# Mutating a nanobody against a Copia-like retrotransposon protein

The target is a retrotransposon Copia-like N-terminal domain-containing protein from Pentapetalae.

Target sequence: MAIVNLLPPSKGDHPGHLLVPIKLNRTNYPYWSKSMIHALTAKNKIGFINGSIEQPSEKDQPTEYTLWNQRNNMILSWLTHSVEPDLAKGVIHAKTAYQVWEDFKDQFS

Starting nanobody (VHH), numbered sequentially along the chain: QVQLVESGGGLVQAGDSLTLSCAASGRTSSVFRMGWFRQHPGKEREFVASISRRGRVTYYADSVKGRFTISRDDVKNMVYLQMNSLKPEDTAVYYCAAIRAIVGTIRPELYDYWGQGTQVTVSS

Predicted structure:
């Protein structure tokens, strides 16, 4: 796992921040997904939605898990704020940003 | 409104296989994810498996992973649970459930529609 992906959140990394200019609805996935990919890539967080940054074992790697979990939860918050309310059900209860991304991709791509 | 009807339950021996079916009818276009829960005697409902609308994203409870397979046929509005290598501890009432959310969840309180259940009994 790249060390830069586990660094503390940057100044612009706020859980309540709206990462893209629009919220996901049932008609705009191609634009929304490209915008989200650009935003997450710019923040060096794309690995959380493409699977390249895997969840560490909480028992075997507790420090790595804590740092990973902080980032994962931050991205989950960004995803929650990036979708229209009628699509947000389940997002706020999801365990990983990766699963949320894969579920939206399955539905809309 | 969506109706869910389970079938395929019954009495089997340990080691046997069984396939549960769930037929969905009504306004199914609003249903994005379907799944199975089970309820052991005296216990609360627990998650078994779920499948995305297009069938590509599946989740399984650890206790059934490798033995159970969820699948669906969107043309027939059917969801299936193939249960292999059944154990006495798999004995439960199995419920089909559907949720209007795209993102999967193991939390039964978030599911919008439920079947009436089908009994599976696995004797030793």
């Amino acid at each position: 796992m790249a060390i830069v992906n586990l660094l503390p959140p940057s100044k612009g990394d706020h859980p309540g921040h709206l990462l893209v200019p629009i919220k996901l609805n049932r008609t705009n996935y191609p634009y929304w997904s490209k915008s989200m990919i650009h935003a997450l890539t710019a923040k060096n967080k794309i690995g959380f939605i493409n699977g390249s940054i895997e969840q560490p074992s909480e028992k075997d790697q507790p420090t790595e898990y804590t740092l990973w979990n902080q980032r994962n939860n931050m991205i989950l918050s960004w995803l929650t704020h990036s979708v229209e309310p009628d699509l947000a059900k389940g997002v706020i209860h999801a365990k990983t940003a990766y699963q949320v991304w894969e579920d939206f991709k399955d539905q809309f791509s | 409104q969506v109706q869910l009807v389970e079938s395929g339950g019954g009495l089997v021996q340990a080691g046997d296989s069984l396939t549960l079916s769930c037929a969905a009818s009504g306004r199914t276009s609003s249903v994005f994810r379907m799944g199975w829960f089970r309820q052991h005697p005296g216990k609360e409902r627990e998650f078994v498996a779920s499948i995305s609308r297009r069938g590509r994203v599946t989740y399984y409870a650890d206790s059934v992973k490798g033995r159970f397979t969820i699948s669906r046929d969107d043309v027939k509005n059917m969801v299936y649970l193939q249960m292999n290598s059944l154990k006495p501890e798999d004995t439960a009432v199995y419920y089909c459930a559907a949720i209007r959310a795209i993102v999967g969840t193991i939390r039964p309180e978030l599911y919008d529609y439920w079947g009436q259940g089908t009994q599976v009994t696995v004797s030793s």

All structures and changes in binding described here are computed predictions, not measurements.

Design 1. If Ile102Val + Leu110Phe is made in CDR3, the binder is predicted to bind worse than the starting template. In the template, binder Ile102 lies against target Asp103, Phe104, Gln107 and Phe108, while binder Leu110 touches target His93 and hydrogen-bonds through its backbone to target Lys89. The variant cannot be placed reliably on the target, so neither mutation can be singled out. Both are dropped.

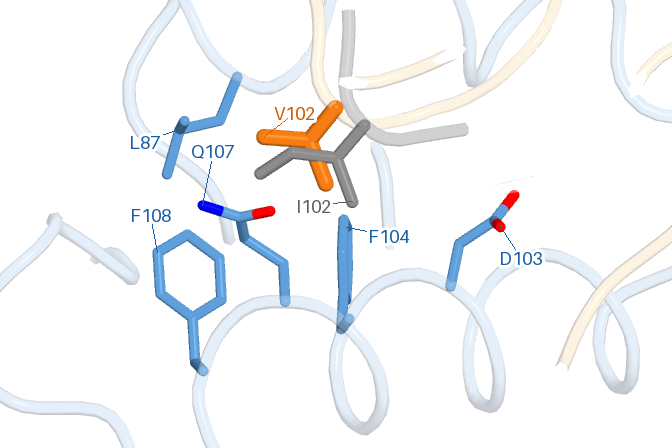
Ile102Val near target Phe104, Gln107 and Phe108, with the old side chain gray, the new one orange and target residues blue. Each close-up shows one of several predicted models, with close polar atoms joined by dashes; only those that persist from model to model count as bonds in the text.

Design 2. The Ser52Leu + Tyr59His + Arg107Ser variant seems, as modelled, to bind far less strongly than the template. All three original residues make hydrogen bonds: CDR2 Ser52 to target Asp106, CDR2 Tyr59 to target Asp103, and CDR3 Arg107 to target His93. Disturbing these together may explain the loss, although no dependable complex emerges to confirm it. The template stays.

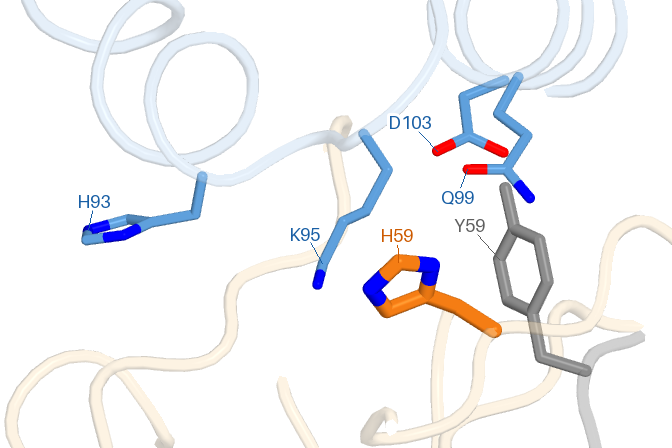
Tyr59His beside target His93, Gln99 and Asp103.

Design 3. Ala101Gln is likely neutral for predicted binding, relative to the template. This CDR3 alanine rests against target Lys89, whereas the longer glutamine only grazes Lys89 and Gly90. The binder gains contacts with target Asp106, but its Ile99 packing and Asp112 salt bridge with target Lys89 disappear. The gains and losses may cancel, and the mutation is not kept.

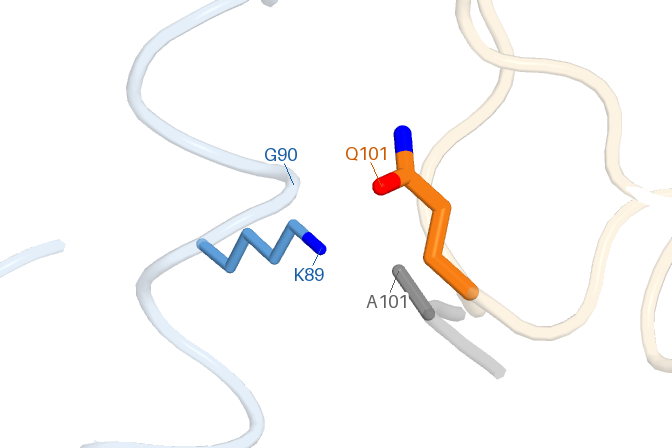
Ala101Gln with target Lys89 and Gly90.

Design 4. The predicted affinity conferred by Val57Ile + Ile99Tyr + Ala101Gln exceeds that of the template. In CDR2, Ile57 meets target Glu102 and Asp106, as valine does. In CDR3, Tyr99 trades packing on target Lys89 for a light touch on Gly90 and His93, while binder Gln101 settles against target Lys89 and Gly90 and hydrogen-bonds to the Gly90 backbone. Some contacts go, including the salt bridge from binder Asp112. Since Ala101Gln alone is neutral, its companions may help seat the glutamine or contribute in their own right. This design becomes the template.

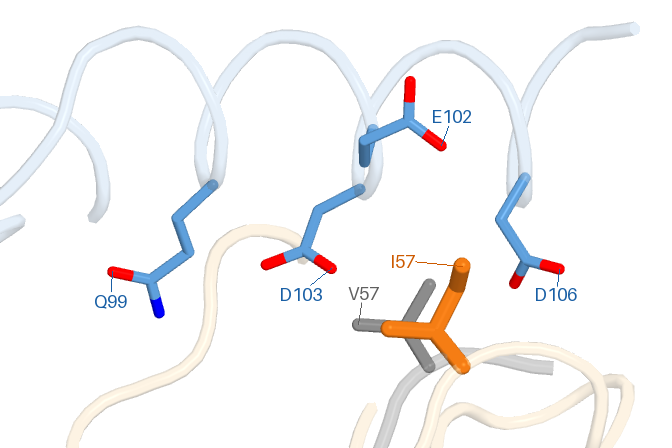
Val57Ile next to target Glu102, Asp103 and Asp106.

Design 5. The modelled interaction made by the Ser52Pro variant keeps roughly the strength of the template. Proline has no hydroxyl, so the serine's hydrogen bond to target Asp106 gives way to simple packing. The backbones of binder Arg54 and Arg56 pick up hydrogen bonds to that aspartate, which plausibly compensates. The template retains serine.

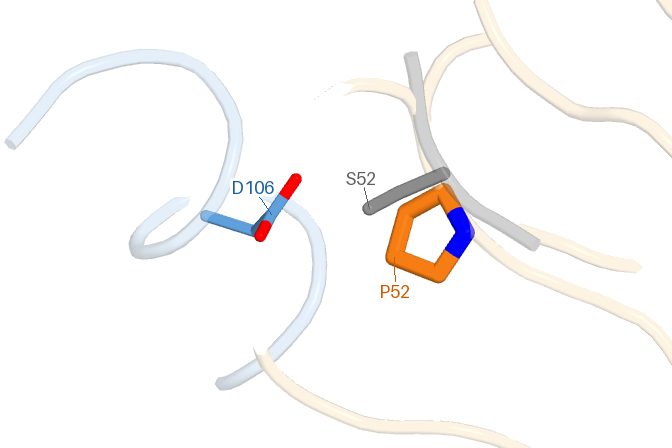
Ser52Pro alongside target Asp106.

Design 6. With Ile57His + Val103Leu + Leu110Ser, the binder is expected to bind far worse than the template. CDR3 Val103 sits against target Gly90, Val100 and Phe104, a nonpolar patch where leucine may be too long. Serine offers target His93 less surface than leucine does, and histidine changes the shape facing target Glu102 and Asp106. Without a trustworthy bound structure these remain guesses, and all three mutations are discarded.

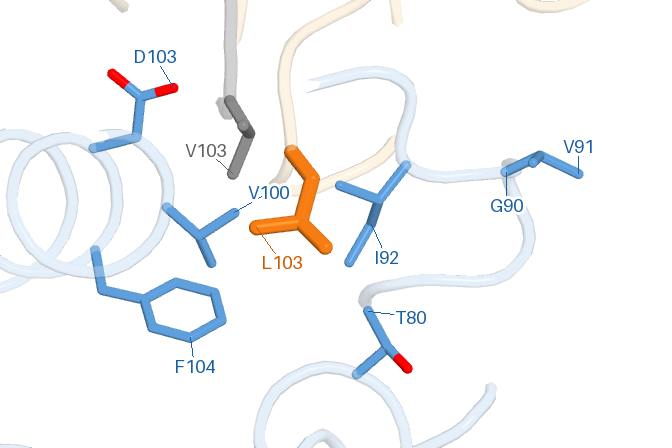
Val103Leu among target Gly90, Val91, Val100 and Phe104.

Design 7. It seems from the prediction that the Arg54Lys variant binds more strongly than the template. Arginine at this CDR2 position hydrogen-bonds to the backbones of target Gln107 and Ser109. Lysine keeps the positive charge but only the Gln107 bond, while binder Arg56 gains packing against target Asp106. The slimmer side chain may let the loop sit better, though the contacts do not establish this. Lys54 joins the template.

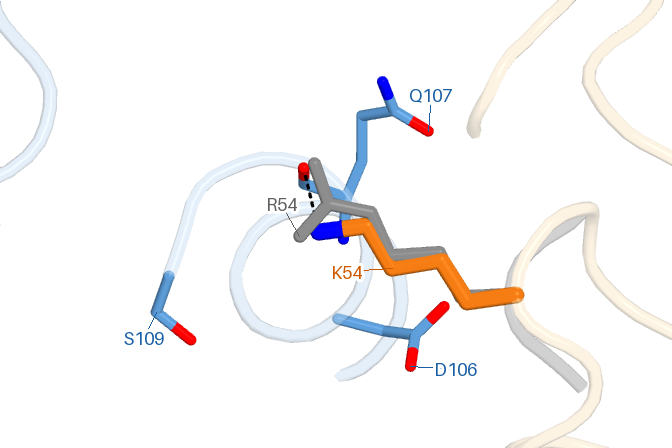
Arg54Lys near target Asp106, Gln107 and Ser109.

Design 8. Ile57Asn + Gln101Ile is predicted to be strongly detrimental to binding, relative to the template. Binder Asn57 adds hydrogen bonds to target Asp103 and the Glu102 backbone but stops packing against Asp106. Binder Ile101 still touches target Lys89, yet has no amide to bond with the Gly90 backbone. New hydrogen bonds must repay the cost of displacing water, so they may not offset these losses. Neither mutation is kept.

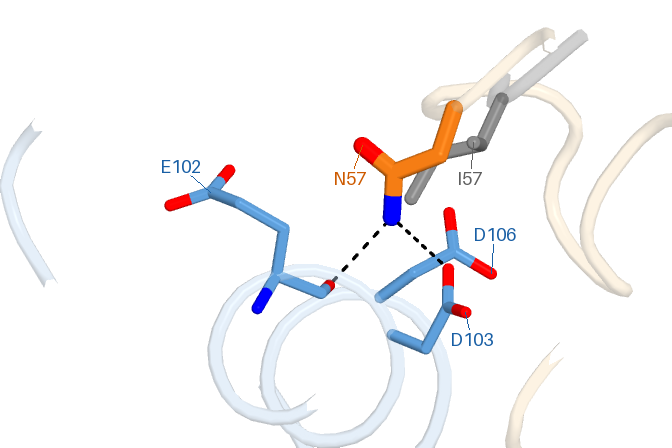
Ile57Asn with target Glu102, Asp103 and Asp106.

Design 9. The computed affinity conferred by Phe32Asn + Ser52Phe + Tyr59Leu trails that of the template by a wide margin. CDR1 loses the ring that leans on target Gln107, and CDR2 loses a tyrosine that brushes target Gln99 and Asp103. A bulky phenylalanine also replaces the serine bonded to target Asp106, possibly crowding that charged group. No convincing binding arrangement is found to separate these effects, and the template stands.

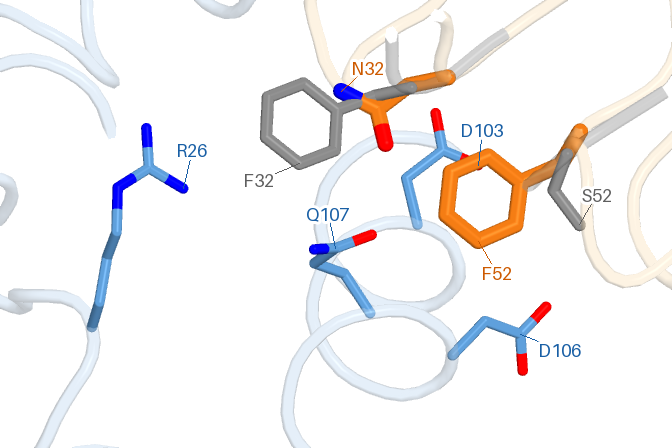
Ser52Phe and Phe32Asn with target Arg26, Asp106 and Gln107.

Design 10. The interaction made by the Arg56Tyr + Ile102Val variant is predicted to lose much strength against the template. CDR2 Arg56 holds target Asp106 through a salt bridge, packing and a hydrogen bond to its backbone, and neutral tyrosine cannot replace the charge pairing. Valine meanwhile trims the side chain facing target Phe104 and Phe108. The variant's placement is uncertain and, as in design 1, valine's effect is entangled with its partner's. The pair is dropped.

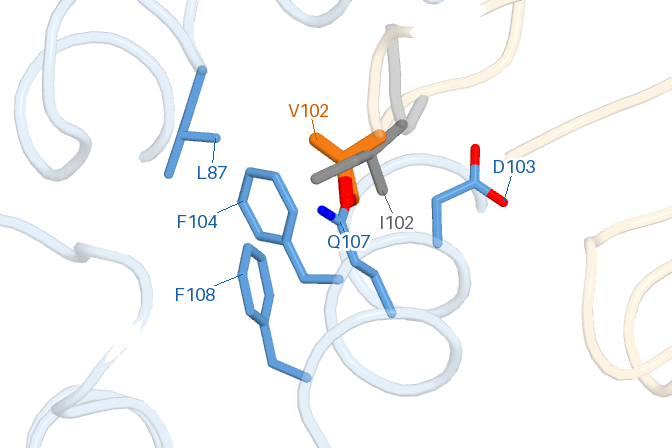
Ile102Val beside target Leu87, Phe104 and Phe108.

Design 11. If Tyr99Ala is made, the binder is expected to bind far worse than the template. The tyrosine only skims target Gly90, and alanine makes no lasting contact, so direct contacts hardly explain the size of the drop. Elsewhere, binder Gln101 loses its packing on target Lys89, and CDR2 contacts rearrange. The ring may therefore support the shape of CDR3, a reminder that a residue can matter while scarcely meeting the target. Tyr99 stays.

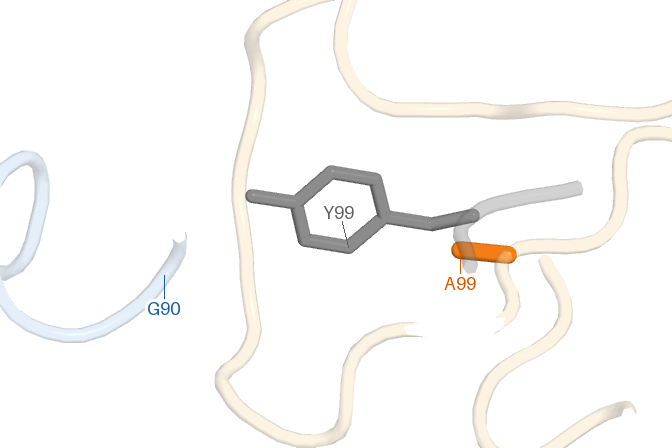
Tyr99Ala near target Gly90.

Design 12. Ile57Val + Ile102Leu + Gly104Lys is likely very harmful to predicted binding, relative to the template. Binder Val57 lets go of target Glu102, binder Leu102 reaches target Leu24 and Leu87, and CDR3 Lys104 forms a salt bridge with target Asp103. However, the nanobody shifts, losing the salt bridges from its Arg33 to target Asp103 and from its Arg56 to target Asp106. The new contacts appear to come at the expense of a better arrangement, and the template is unchanged.

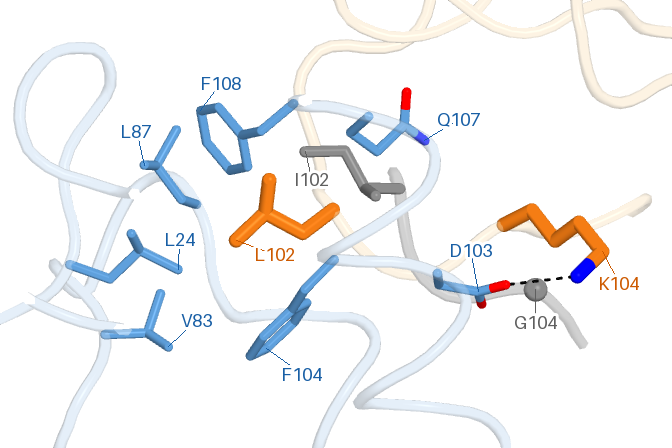
Ile102Leu and Gly104Lys among target Leu24, Leu87, Asp103 and Phe104.

Design 13. The modelled affinity conferred by Ile102Val + Pro108Ala exceeds that of the template. Binder Val102 retains isoleucine's contacts with target Asp103, Phe104, Gln107 and Phe108. Neither proline nor alanine at CDR3 position 108 steadily touches the target, so the contacts leave the gain unexplained, though removing proline might relax the loop. Valine is evidently acceptable here, which casts suspicion on its partners in designs 1 and 10. Both mutations enter the template.

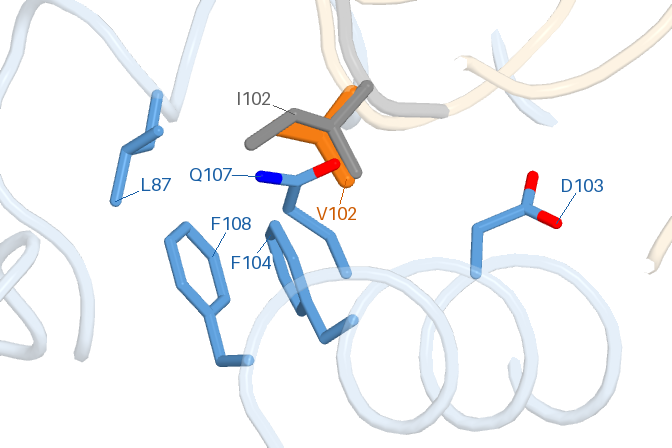
Ile102Val with target Asp103, Phe104, Gln107 and Phe108.

Design 14. The computed interaction of the Phe32Arg + Arg33Ile + Val102Leu variant is far weaker than the template's. In CDR1, arginine replaces a ring lying against target Arg26 and Gln107, risking charge repulsion, while isoleucine removes the salt bridge to target Asp103. Leucine at binder position 102, also present in design 12, may fit the target's phenylalanines poorly. The complex is too uncertain to test these ideas, and nothing is carried forward.

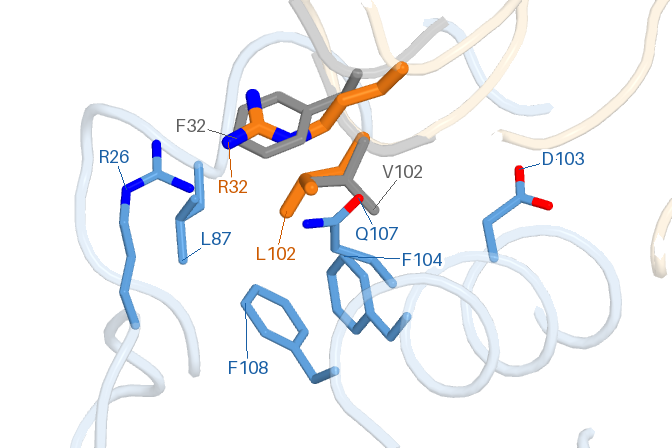
Val102Leu and Phe32Arg near target Arg26, Phe104, Gln107 and Phe108.

Design 15. The Val31Ile variant is predicted to bind about as well as the template. Neither side chain at this CDR1 position has a persistent contact with the target, so one extra carbon presumably changes little at the interface. Valine is retained.

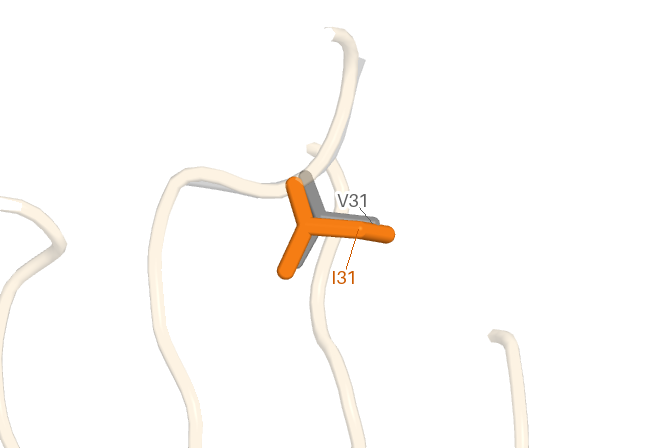
Val31Ile, with no target residue close enough to draw.

Design 16. The Ser52Pro + Arg100Asn variant appears, in the model, to bind more strongly than the template. Binder Pro52 rests on target Gln107 in place of serine's bond to Asp106, and CDR3 Asn100 lightly touches target Asp86, where arginine has no steady contact. In CDR1, the Ser29 backbone bonds to target Arg26 and Phe32 reaches target Leu87, while binder Lys54 and Arg56 give up some contacts. Ser52Pro alone is neutral on an earlier template, so the gain may depend on Asn100 or on the combination. Both are adopted.

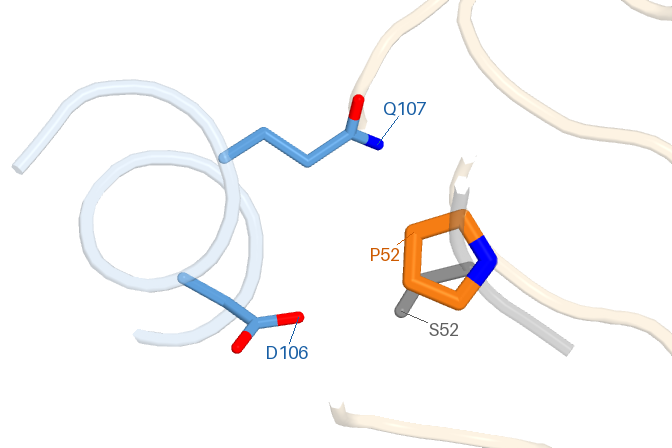
Ser52Pro beside target Asp106 and Gln107.

Design 17. Gly104Ser is expected to be neutral for binding, relative to the template. Glycine and serine both hydrogen-bond to target Gln99 and Asp103 through the binder's backbone, which probably explains why adding a small side chain makes little difference. The template keeps glycine.

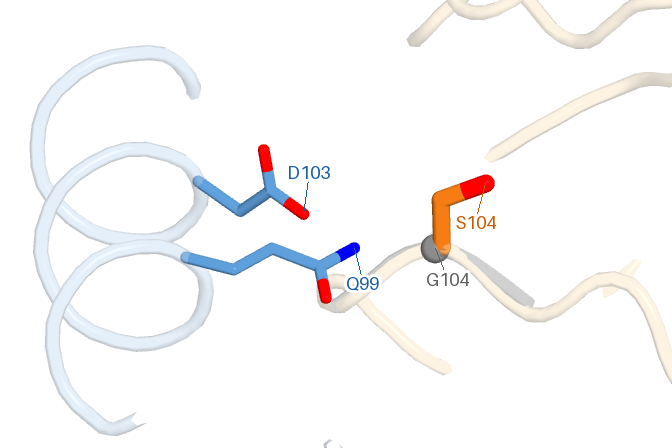
Gly104Ser with target Gln99 and Asp103.

The best design overall is design 16, predicted to bind far better than the starting nanobody. It carries Ser52Pro + Arg54Lys + Val57Ile + Ile99Tyr + Arg100Asn + Ala101Gln + Ile102Val + Pro108Ala.

Final sequence: QVQLVESGGGLVQAGDSLTLSCAASGRTSSVFRMGWFRQHPGKEREFVASIPRKGRITYYADSVKGRFTISRDDVKNMVYLQMNSLKPEDTAVYYCAAYNQVVGTIRAELYDYWGQGTQVTVSS

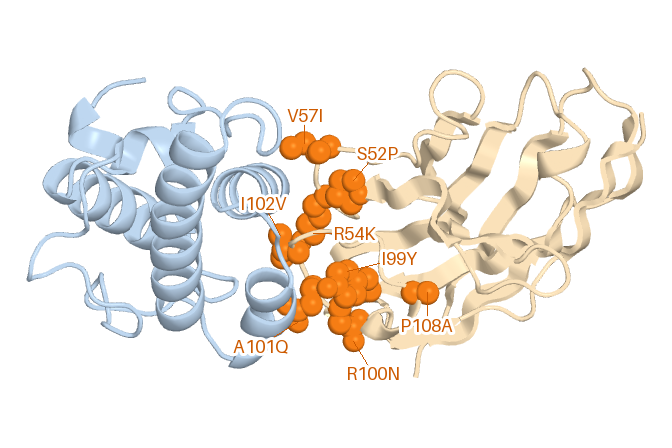
The whole final complex, with the target pale blue, the binder pale orange and side chains that differ from the start as orange spheres.

Against this largely helical site, the predictions favor a compact nonpolar core in CDR3. Valines at binder positions 102 and 103 cover the patch formed by target Gly90, Val100, Phe104 and Phe108. Beside them, glycine or serine at 104 presents its backbone to target Gln99 and Asp103, and glutamine at 101 bonds to the target backbone around Gly90. Binder position 99 strongly prefers tyrosine to alanine, perhaps as a support for the loop.

Around that core, the favored design pairs opposite charges, binder Arg33 with target Asp103 and binder Asp112 with target Lys89. Its aromatic Phe32 lies against target Arg26, Leu87, Gln107 and Phe108, while its Arg107 and Leu110 hold target His93. In CDR2, the predictions favor serine or proline at 52 and lysine over arginine at 54, with binder Arg56 and Ile57 beside target Asp106 and binder Tyr59 bonded to target Asp103.

The predictions argue against leucine at binder positions 102 or 103, bulky residues at 52 or 104, and removal of the binder's Phe32, Arg33, Arg56 or Gln101. These warnings come from combined mutations, so each is less certain than the case for keeping Tyr99.